# Fitting a minibinder to HypA, mutation by mutation

A protein surface that mixes greasy side chains with charged ones poses an awkward problem: a binder has to cover the hydrocarbon without stranding polar groups away from water. This site on the hydrogenase maturation nickel metallochaperone HypA, from the Patescibacteria group, spreads such a mixture over helices and loops.

Nothing here is measured in a lab: the structures are computed, and each effect is judged from the predicted interface.

The target sequence: MHDLHLADKIIKQILEFGRQNNLQKIKSAYIKIGDIFEHGETISPENLQFNLIILSKATLAEGAKYEVEKMDNLGEYEIVEIEG

The starting minibinder, 93 residues long: QTLAEKYEELRKKFGKEIIEGYIEDAKILARSLLERNPPVLKAKNIDDLQKIARKVLKKDKAELIKGFEKVGLTLEDVLEIVRQEYEKQLANQ

In silico complex, binder last:
Amino acid sequence: MHDLHLADKIIKQILEFGRQNNLQKIKSAYIKIGDIFEHGETISPENLQFNLIILSKATLAEGAKYEVEKMDNLGEYEIVEIEG
Amino acid sequence: QTLAEKYEELRKKFGKEIIEGYIEDAKILARSLLERNPPVLKAKNIDDLQKIARKVLKKDKAELIKGFEKVGLTLEDVLEIVRQEYEKQLANQ
């Protein structure tokens, strides 16, 4: 499943963080994802990572290391760390 | 064939929930280009926009385009979605 909605929300937050902190580039971002259902399926960490990589291209977040880890909760995600 | 007519055919073939997900993704991709892609942001007019968006989609978004093609949404369909999102943007100015 290629659900861009969550990845788009996350990339916007990462880019806003970068602008607010005057970062020239995002080096890495660490995200935890719970059980989020979109269109009848859960969003996997691997799918979210793939979509973040794709949506980051041609932005200050291009080439960043995106780490996505599963956590035990329902409908939640957390941007744990952004490094510039 | 209009994009709306194509969506209805795809909904019948693949199911509403699946196709709505792909349509939503294509719109998100289109808006991401219009909002955050520097080459696309420099487009001078609609014809220029279409040329630039085609290059960006082929270069940077090829894997997403391959995914859309699995349900019959082509590069040309995505480019039409980009055009429609751009026109919505202009209408809101």

The binder meets HypA mainly through its second and fourth helices, along with a loop and the start of helix 3. Each mutant is made from, and compared with, the best design so far, called the parent sequence. Only improvements are carried forward.

## I28H

With I28H introduced, predicted affinity falls sharply. In the parent sequence, Ile28 on binder helix 2 rests against HypA's Leu4, His5 and Asp8, whereas the mutant cannot be placed reliably on the target. A flat, polar ring is probably a poor substitute for branched hydrocarbon here.

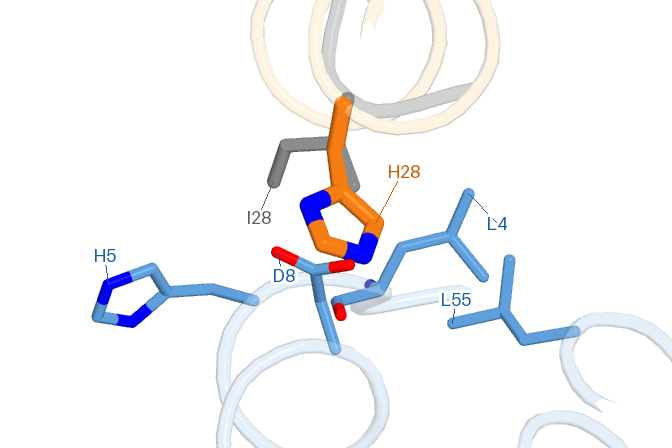
I28H laid onto the parent's pose, with the old side chain gray, the new one orange, and target Leu4, His5, Asp8 and Leu55 blue. Only one of the repeated predictions is pictured each time, with dashes for its possible hydrogen bonds; only those that persist from model to model count as bonds in the text.

## I28N

The I28N mutant is predicted to bind far less avidly than the parent sequence. Again, no dependable binding arrangement emerges. Asparagine and histidine differ in shape but are both polar, which suggests that the patch around target Leu4 needs a nonpolar partner.

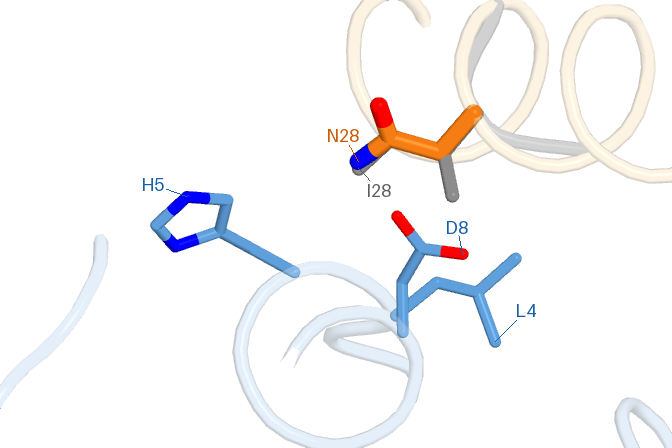
I28N laid onto the parent's pose, beside target Leu4, His5 and Asp8.

## D25E

Taken alone, D25E is expected to make binding much less tight. Asp25, on binder helix 2, lies against target His2, Asp3 and Leu4 and hydrogen-bonds to the Leu4 backbone. Glutamate keeps the charge, yet the binder's placement becomes uncertain, perhaps because the extra methylene pushes the carboxylate past its partner.

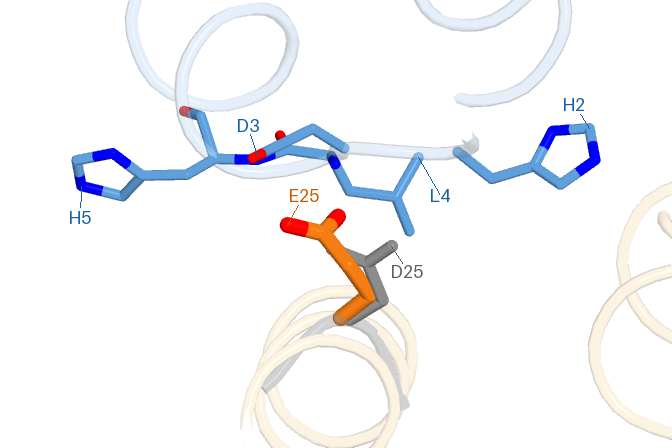
D25E laid onto the parent's pose, beside target His2, Asp3, Leu4 and His5.

## I18E

In a word, the prediction for I18E is better. Ile18 on binder helix 2 has no consistent target contact, and glutamate only grazes HypA's His2, so the contacts do little to explain the gain. This mutant becomes the parent sequence.

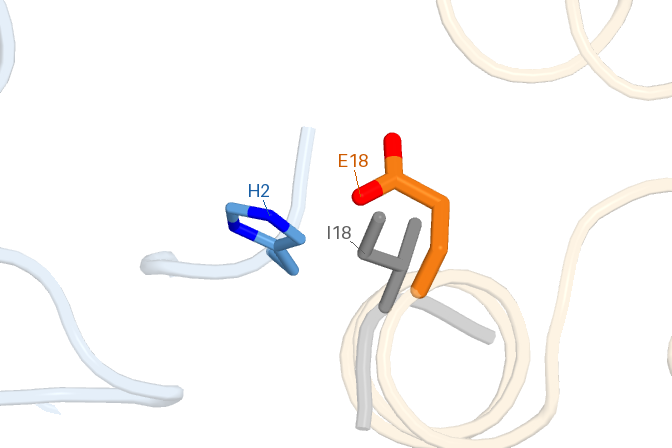
I18E with target His2.

## E35M

With E35M in place, computed affinity drops steeply. Glu35, at the end of binder helix 2, just brushes target Lys12, and the methionine mutant has no convincing docked position. Losing a negative charge near that lysine may cost more than such light contact suggests.

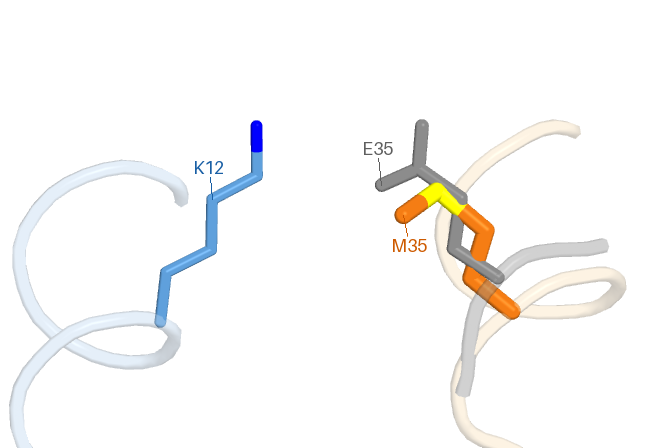
E35M with target Lys12.

## G21L

The G21L mutant is expected to bind less avidly than the parent sequence. Gly21 on binder helix 2 scarcely reaches target His2 and His39, while leucine presses against both. More contact need not help, and a bulky hydrocarbon may suit these polar rings poorly.

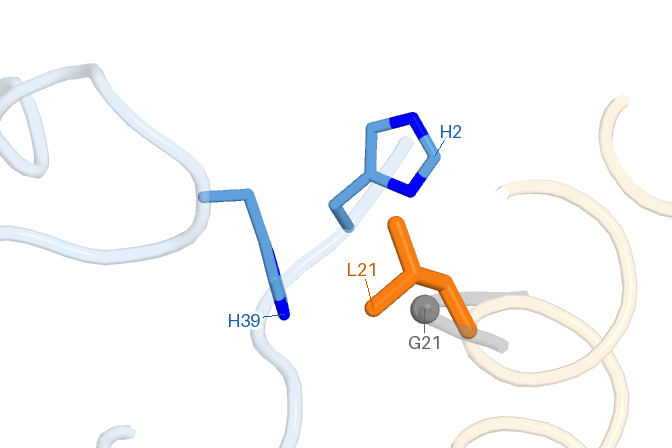
G21L with target His2 and His39.

## E18V

On its own, E18V is predicted to leave binding about as tight as before. Valine gives up binder Glu18's faint contact with target His2 at no evident cost, so the earlier gain is hard to attribute to charge. Glu18 stays.

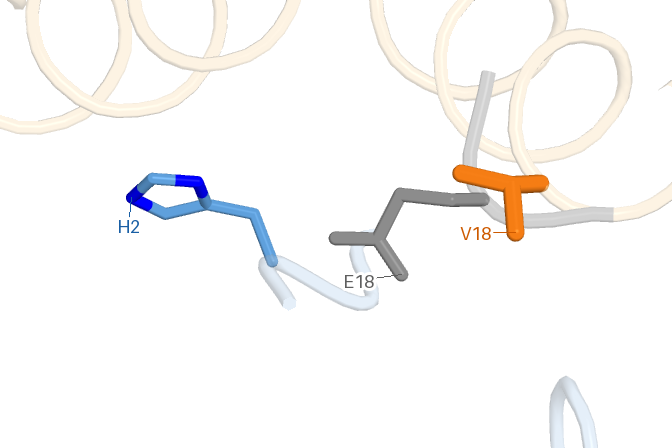
E18V with target His2.

## F68I

Summed up in a word, the computed effect of F68I is neutral. Phe68 on binder helix 4 only skims target Met1, and isoleucine makes no lasting contact. The position looks peripheral, and the parent sequence keeps phenylalanine.

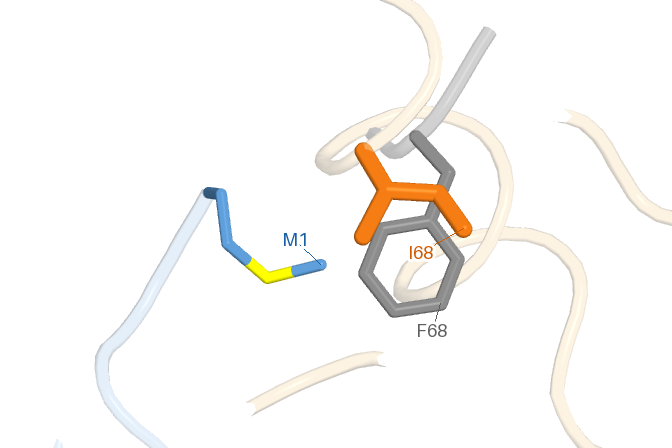
F68I with target Met1.

## P38E

With P38E introduced, predicted affinity rises sharply. Pro38, at the start of binder helix 3, sits against target Ala58. Glutamate keeps that contact and adds a hydrogen bond between the two backbones. Nearby, binder Pro39 now meets Ala58, and binder Arg36 settles against target Lys12 and Leu15.

Proline has no amide hydrogen and restricts the chain's shape, so the benefit may come more from freeing the backbone than from adding charge. The mutation joins the parent sequence.

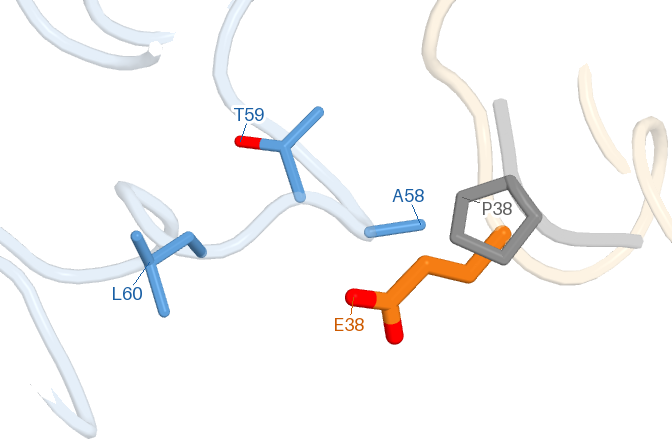
P38E with target Ala58, Thr59 and Leu60.

## E24L

The E24L mutant is modelled as binding far less avidly than the parent sequence. Glu24 on binder helix 2 makes only glancing contact with target His5, yet with leucine the complex is no longer confidently predicted. That small contact does not explain so large a loss.

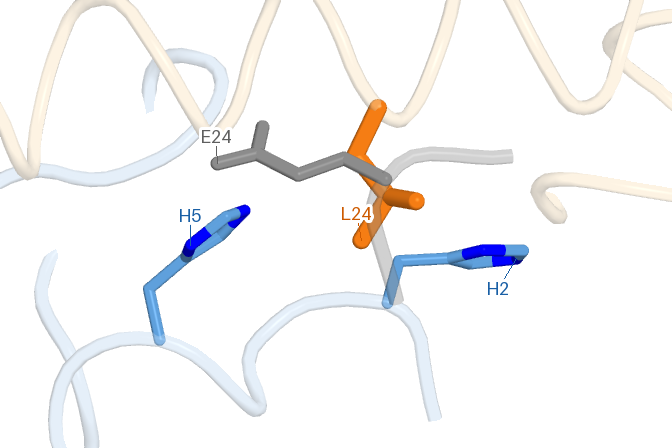
E24L with target His2 and His5.

## R36Y

Taken alone, R36Y is predicted to tighten binding. Arg36, in the binder's loop, forms a salt bridge with target Asp8 and leans on Lys12 and Leu15, which puts its positive charge close to the lysine's. Tyrosine hydrogen-bonds to Asp8 and covers target Ile11 as well as Lys12 and Leu15. Binder Glu35 also gains a salt bridge with Lys12, though it now lies near the similarly charged Asp8.

The ring plausibly relieves repulsion and adds hydrophobic contact while its hydroxyl still serves the aspartate. This mutant is the new parent sequence.

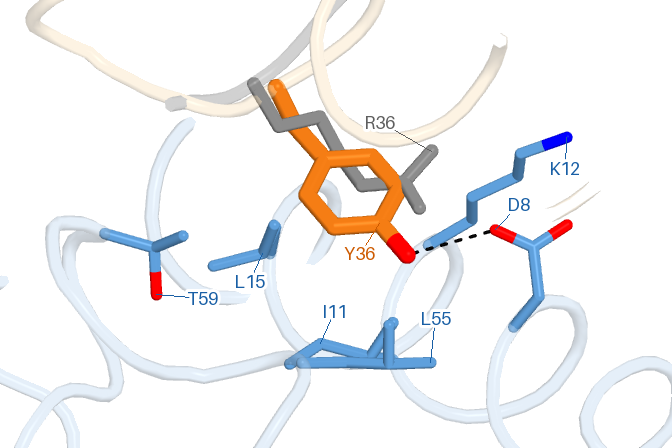
R36Y with target Asp8, Ile11, Lys12 and Leu15.

## D25L

The short verdict on D25L is much worse, by prediction. Binder Asp25 now hydrogen-bonds to the backbone of both target Asp3 and Leu4. Leucine's side chain cannot do that, and the mutant finds no reliable seat. Together with D25E, this suggests that both polarity and length matter.

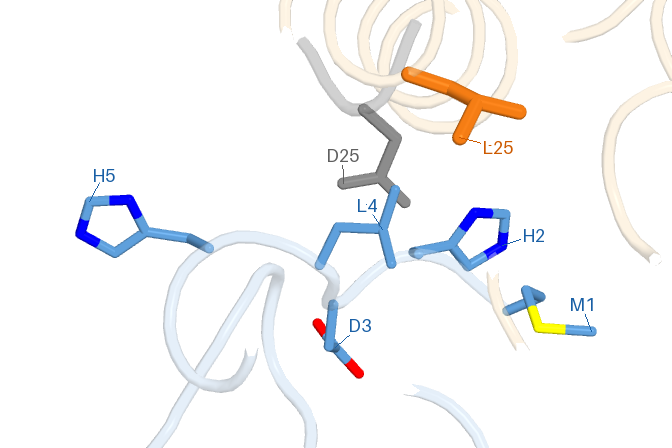
D25L laid onto the parent's pose, beside target Met1 through His5.

## Y36N

With Y36N introduced, modelled affinity falls. Of the contacts made by binder Tyr36, asparagine retains only target Leu15, giving up Ile11, Lys12 and the hydrogen bond to Asp8. It seems too short to span this stretch of helix.

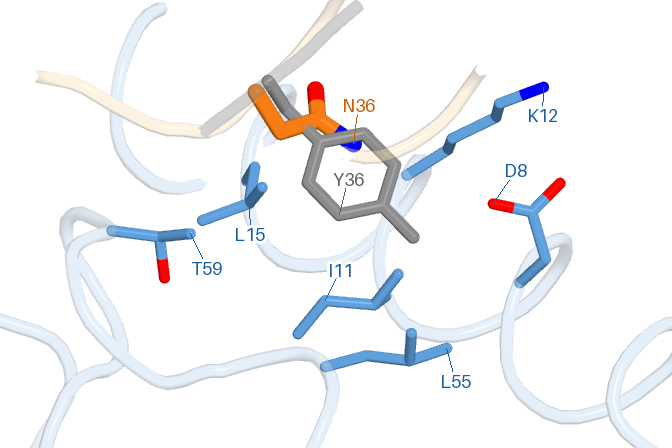
Y36N with target Asp8, Ile11, Lys12 and Leu15.

## L64Q

The L64Q mutant is predicted to bind much less avidly than the parent sequence. Leu64 on binder helix 4 nestles among target Met1, Leu4 and Ile54, while glutamine holds only Leu4. Binder Asp25 also loses both hydrogen bonds to the target backbone, although Tyr36 picks up target Thr59. A polar amide in this greasy cluster probably unsettles its neighbours too.

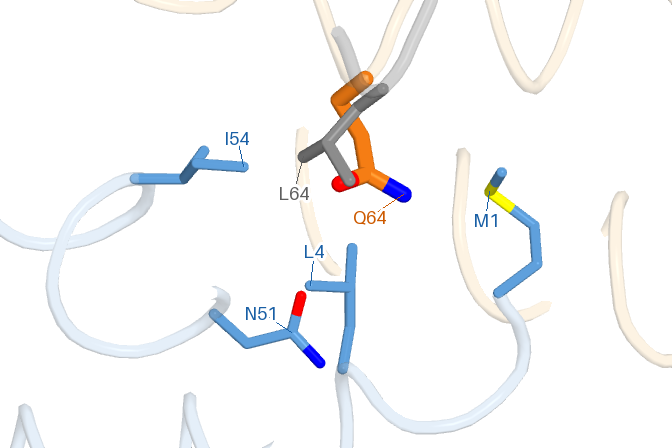
L64Q with target Met1, Leu4, Asn51 and Ile54.

## L29W

By itself, L29W is expected to loosen binding greatly. Leu29 on binder helix 2 lightly touches target Leu4 and Leu55. Tryptophan makes fuller contact with Leu4, but binder Tyr22 comes away from target His2. The large ring may need more room than this spot offers.

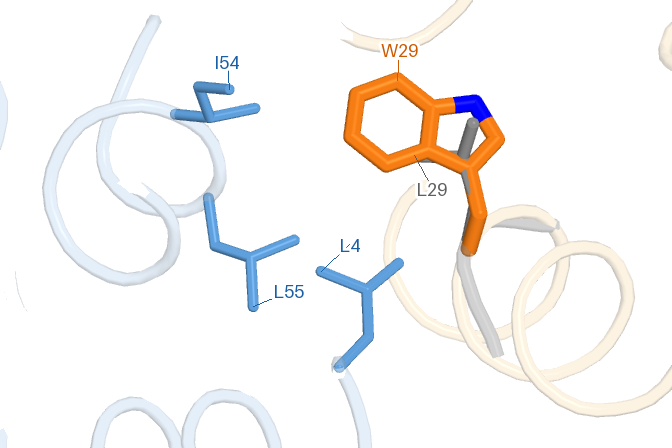
L29W with target Leu4, Ile54 and Leu55.

## E24M

One word covers the prediction for E24M: neutral. In the current parent sequence, Glu24 hydrogen-bonds to target His39. Methionine has no stable target contact, and binder Asp25 loses its bond to the backbone of target Asp3. Neither bond appears essential here, and the parent is unchanged.

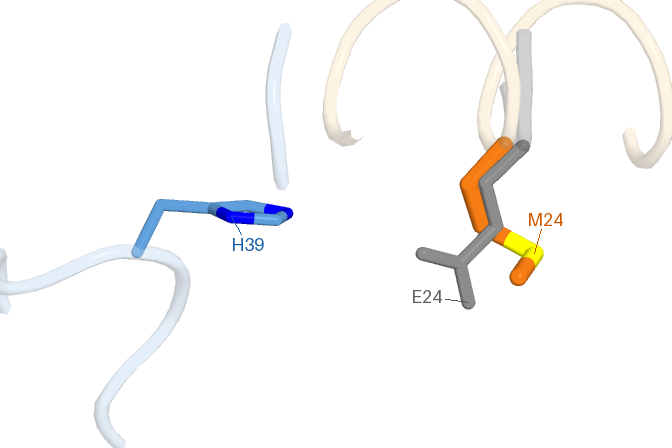
E24M with target His39.

## E24L alongside Tyr36

With E24L introduced into this parent sequence, predicted affinity holds steady. Leucine trades the hydrogen bond to target His39 for a passing touch, and is not kept. The same mutation was very costly before R36Y, so the improved loop contact may make binder position 24 more forgiving.

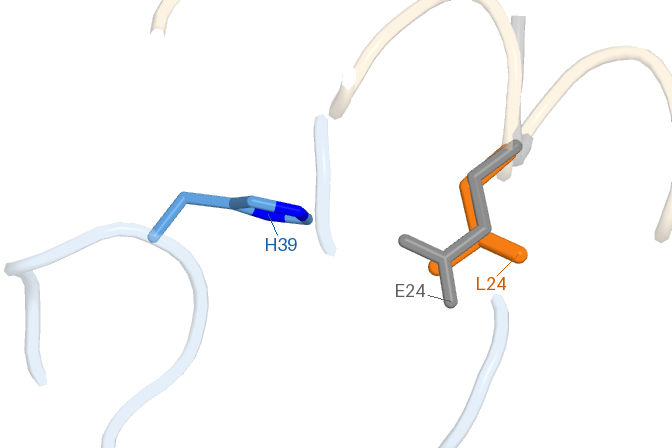
E24L with target His39.

## G21N

The G21N mutant is expected to bind about as well as the parent sequence. Asparagine rests against target His39 and hydrogen-bonds to it, while binder Asp25 loses contact with target His2, so gain and loss may cancel. A polar group seems better tolerated here than leucine, but Gly21 stays.

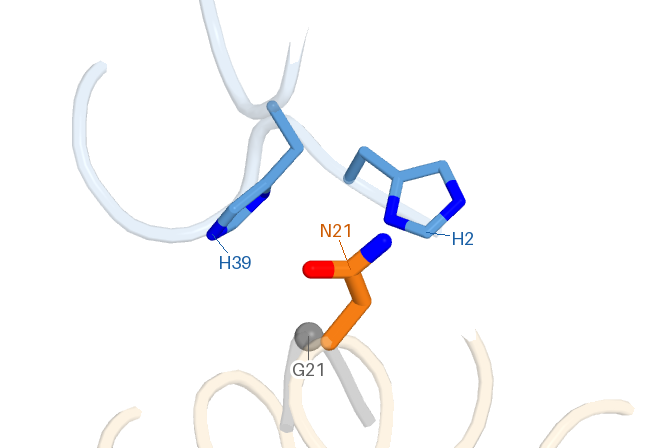
G21N with target His2 and His39.

## K61L

Taken alone, K61L is predicted to weaken binding severely. Lys61 on binder helix 4 hydrogen-bonds to the backbone of target Ile54, whereas leucine simply lies against Ile54 and Lys57. Farther off, binder Tyr36 loses its bond to target Asp8 and its contact with Ile11. The lysine may help hold the whole binder in register.

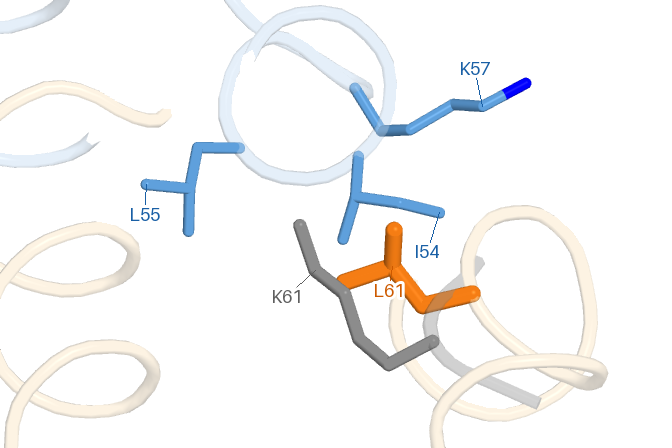
K61L with target Ile54, Leu55 and Lys57.

## I18E, P38E and R36Y together

The best design carries these three mutations. It is predicted to bind far better than the starting sequence, with a confidently modelled interface.

Its sequence: QTLAEKYEELRKKFGKEEIEGYIEDAKILARSLLEYNEPVLKAKNIDDLQKIARKVLKKDKAELIKGFEKVGLTLEDVLEIVRQEYEKQLANQ

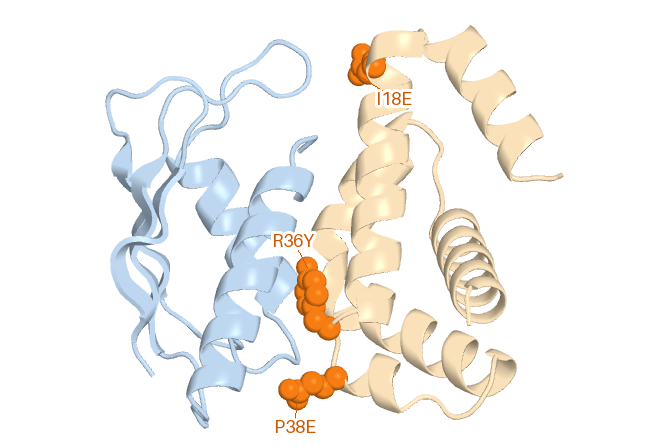
The final complex, with HypA pale blue, the binder pale orange, and the side chains introduced by I18E, P38E and R36Y as orange spheres.

## What HypA wants from a binder

The predictions favor a hydrophobic center, with binder Ile28 and Leu64 both against target Leu4, flanked by hydrogen bonds to the target's backbone. On the binder, those come from a short carboxylate at position 25, a lysine at 61 and the main chain at 38, where glutamate does much better than proline. Along the target helix bearing Asp8, Ile11, Lys12 and Leu15, they favor tyrosine at binder position 36, offering both a ring and a hydrogen bond, and an acid at 35 facing the lysine.

They disfavor polar side chains at binder positions 28 and 64, a longer acid at 25, a short amide at 36, tryptophan at 29, and greasy replacements at 21, 25, 35 and 61. Positions 18 and 68 allow some variation, as does 24 once Tyr36 is present.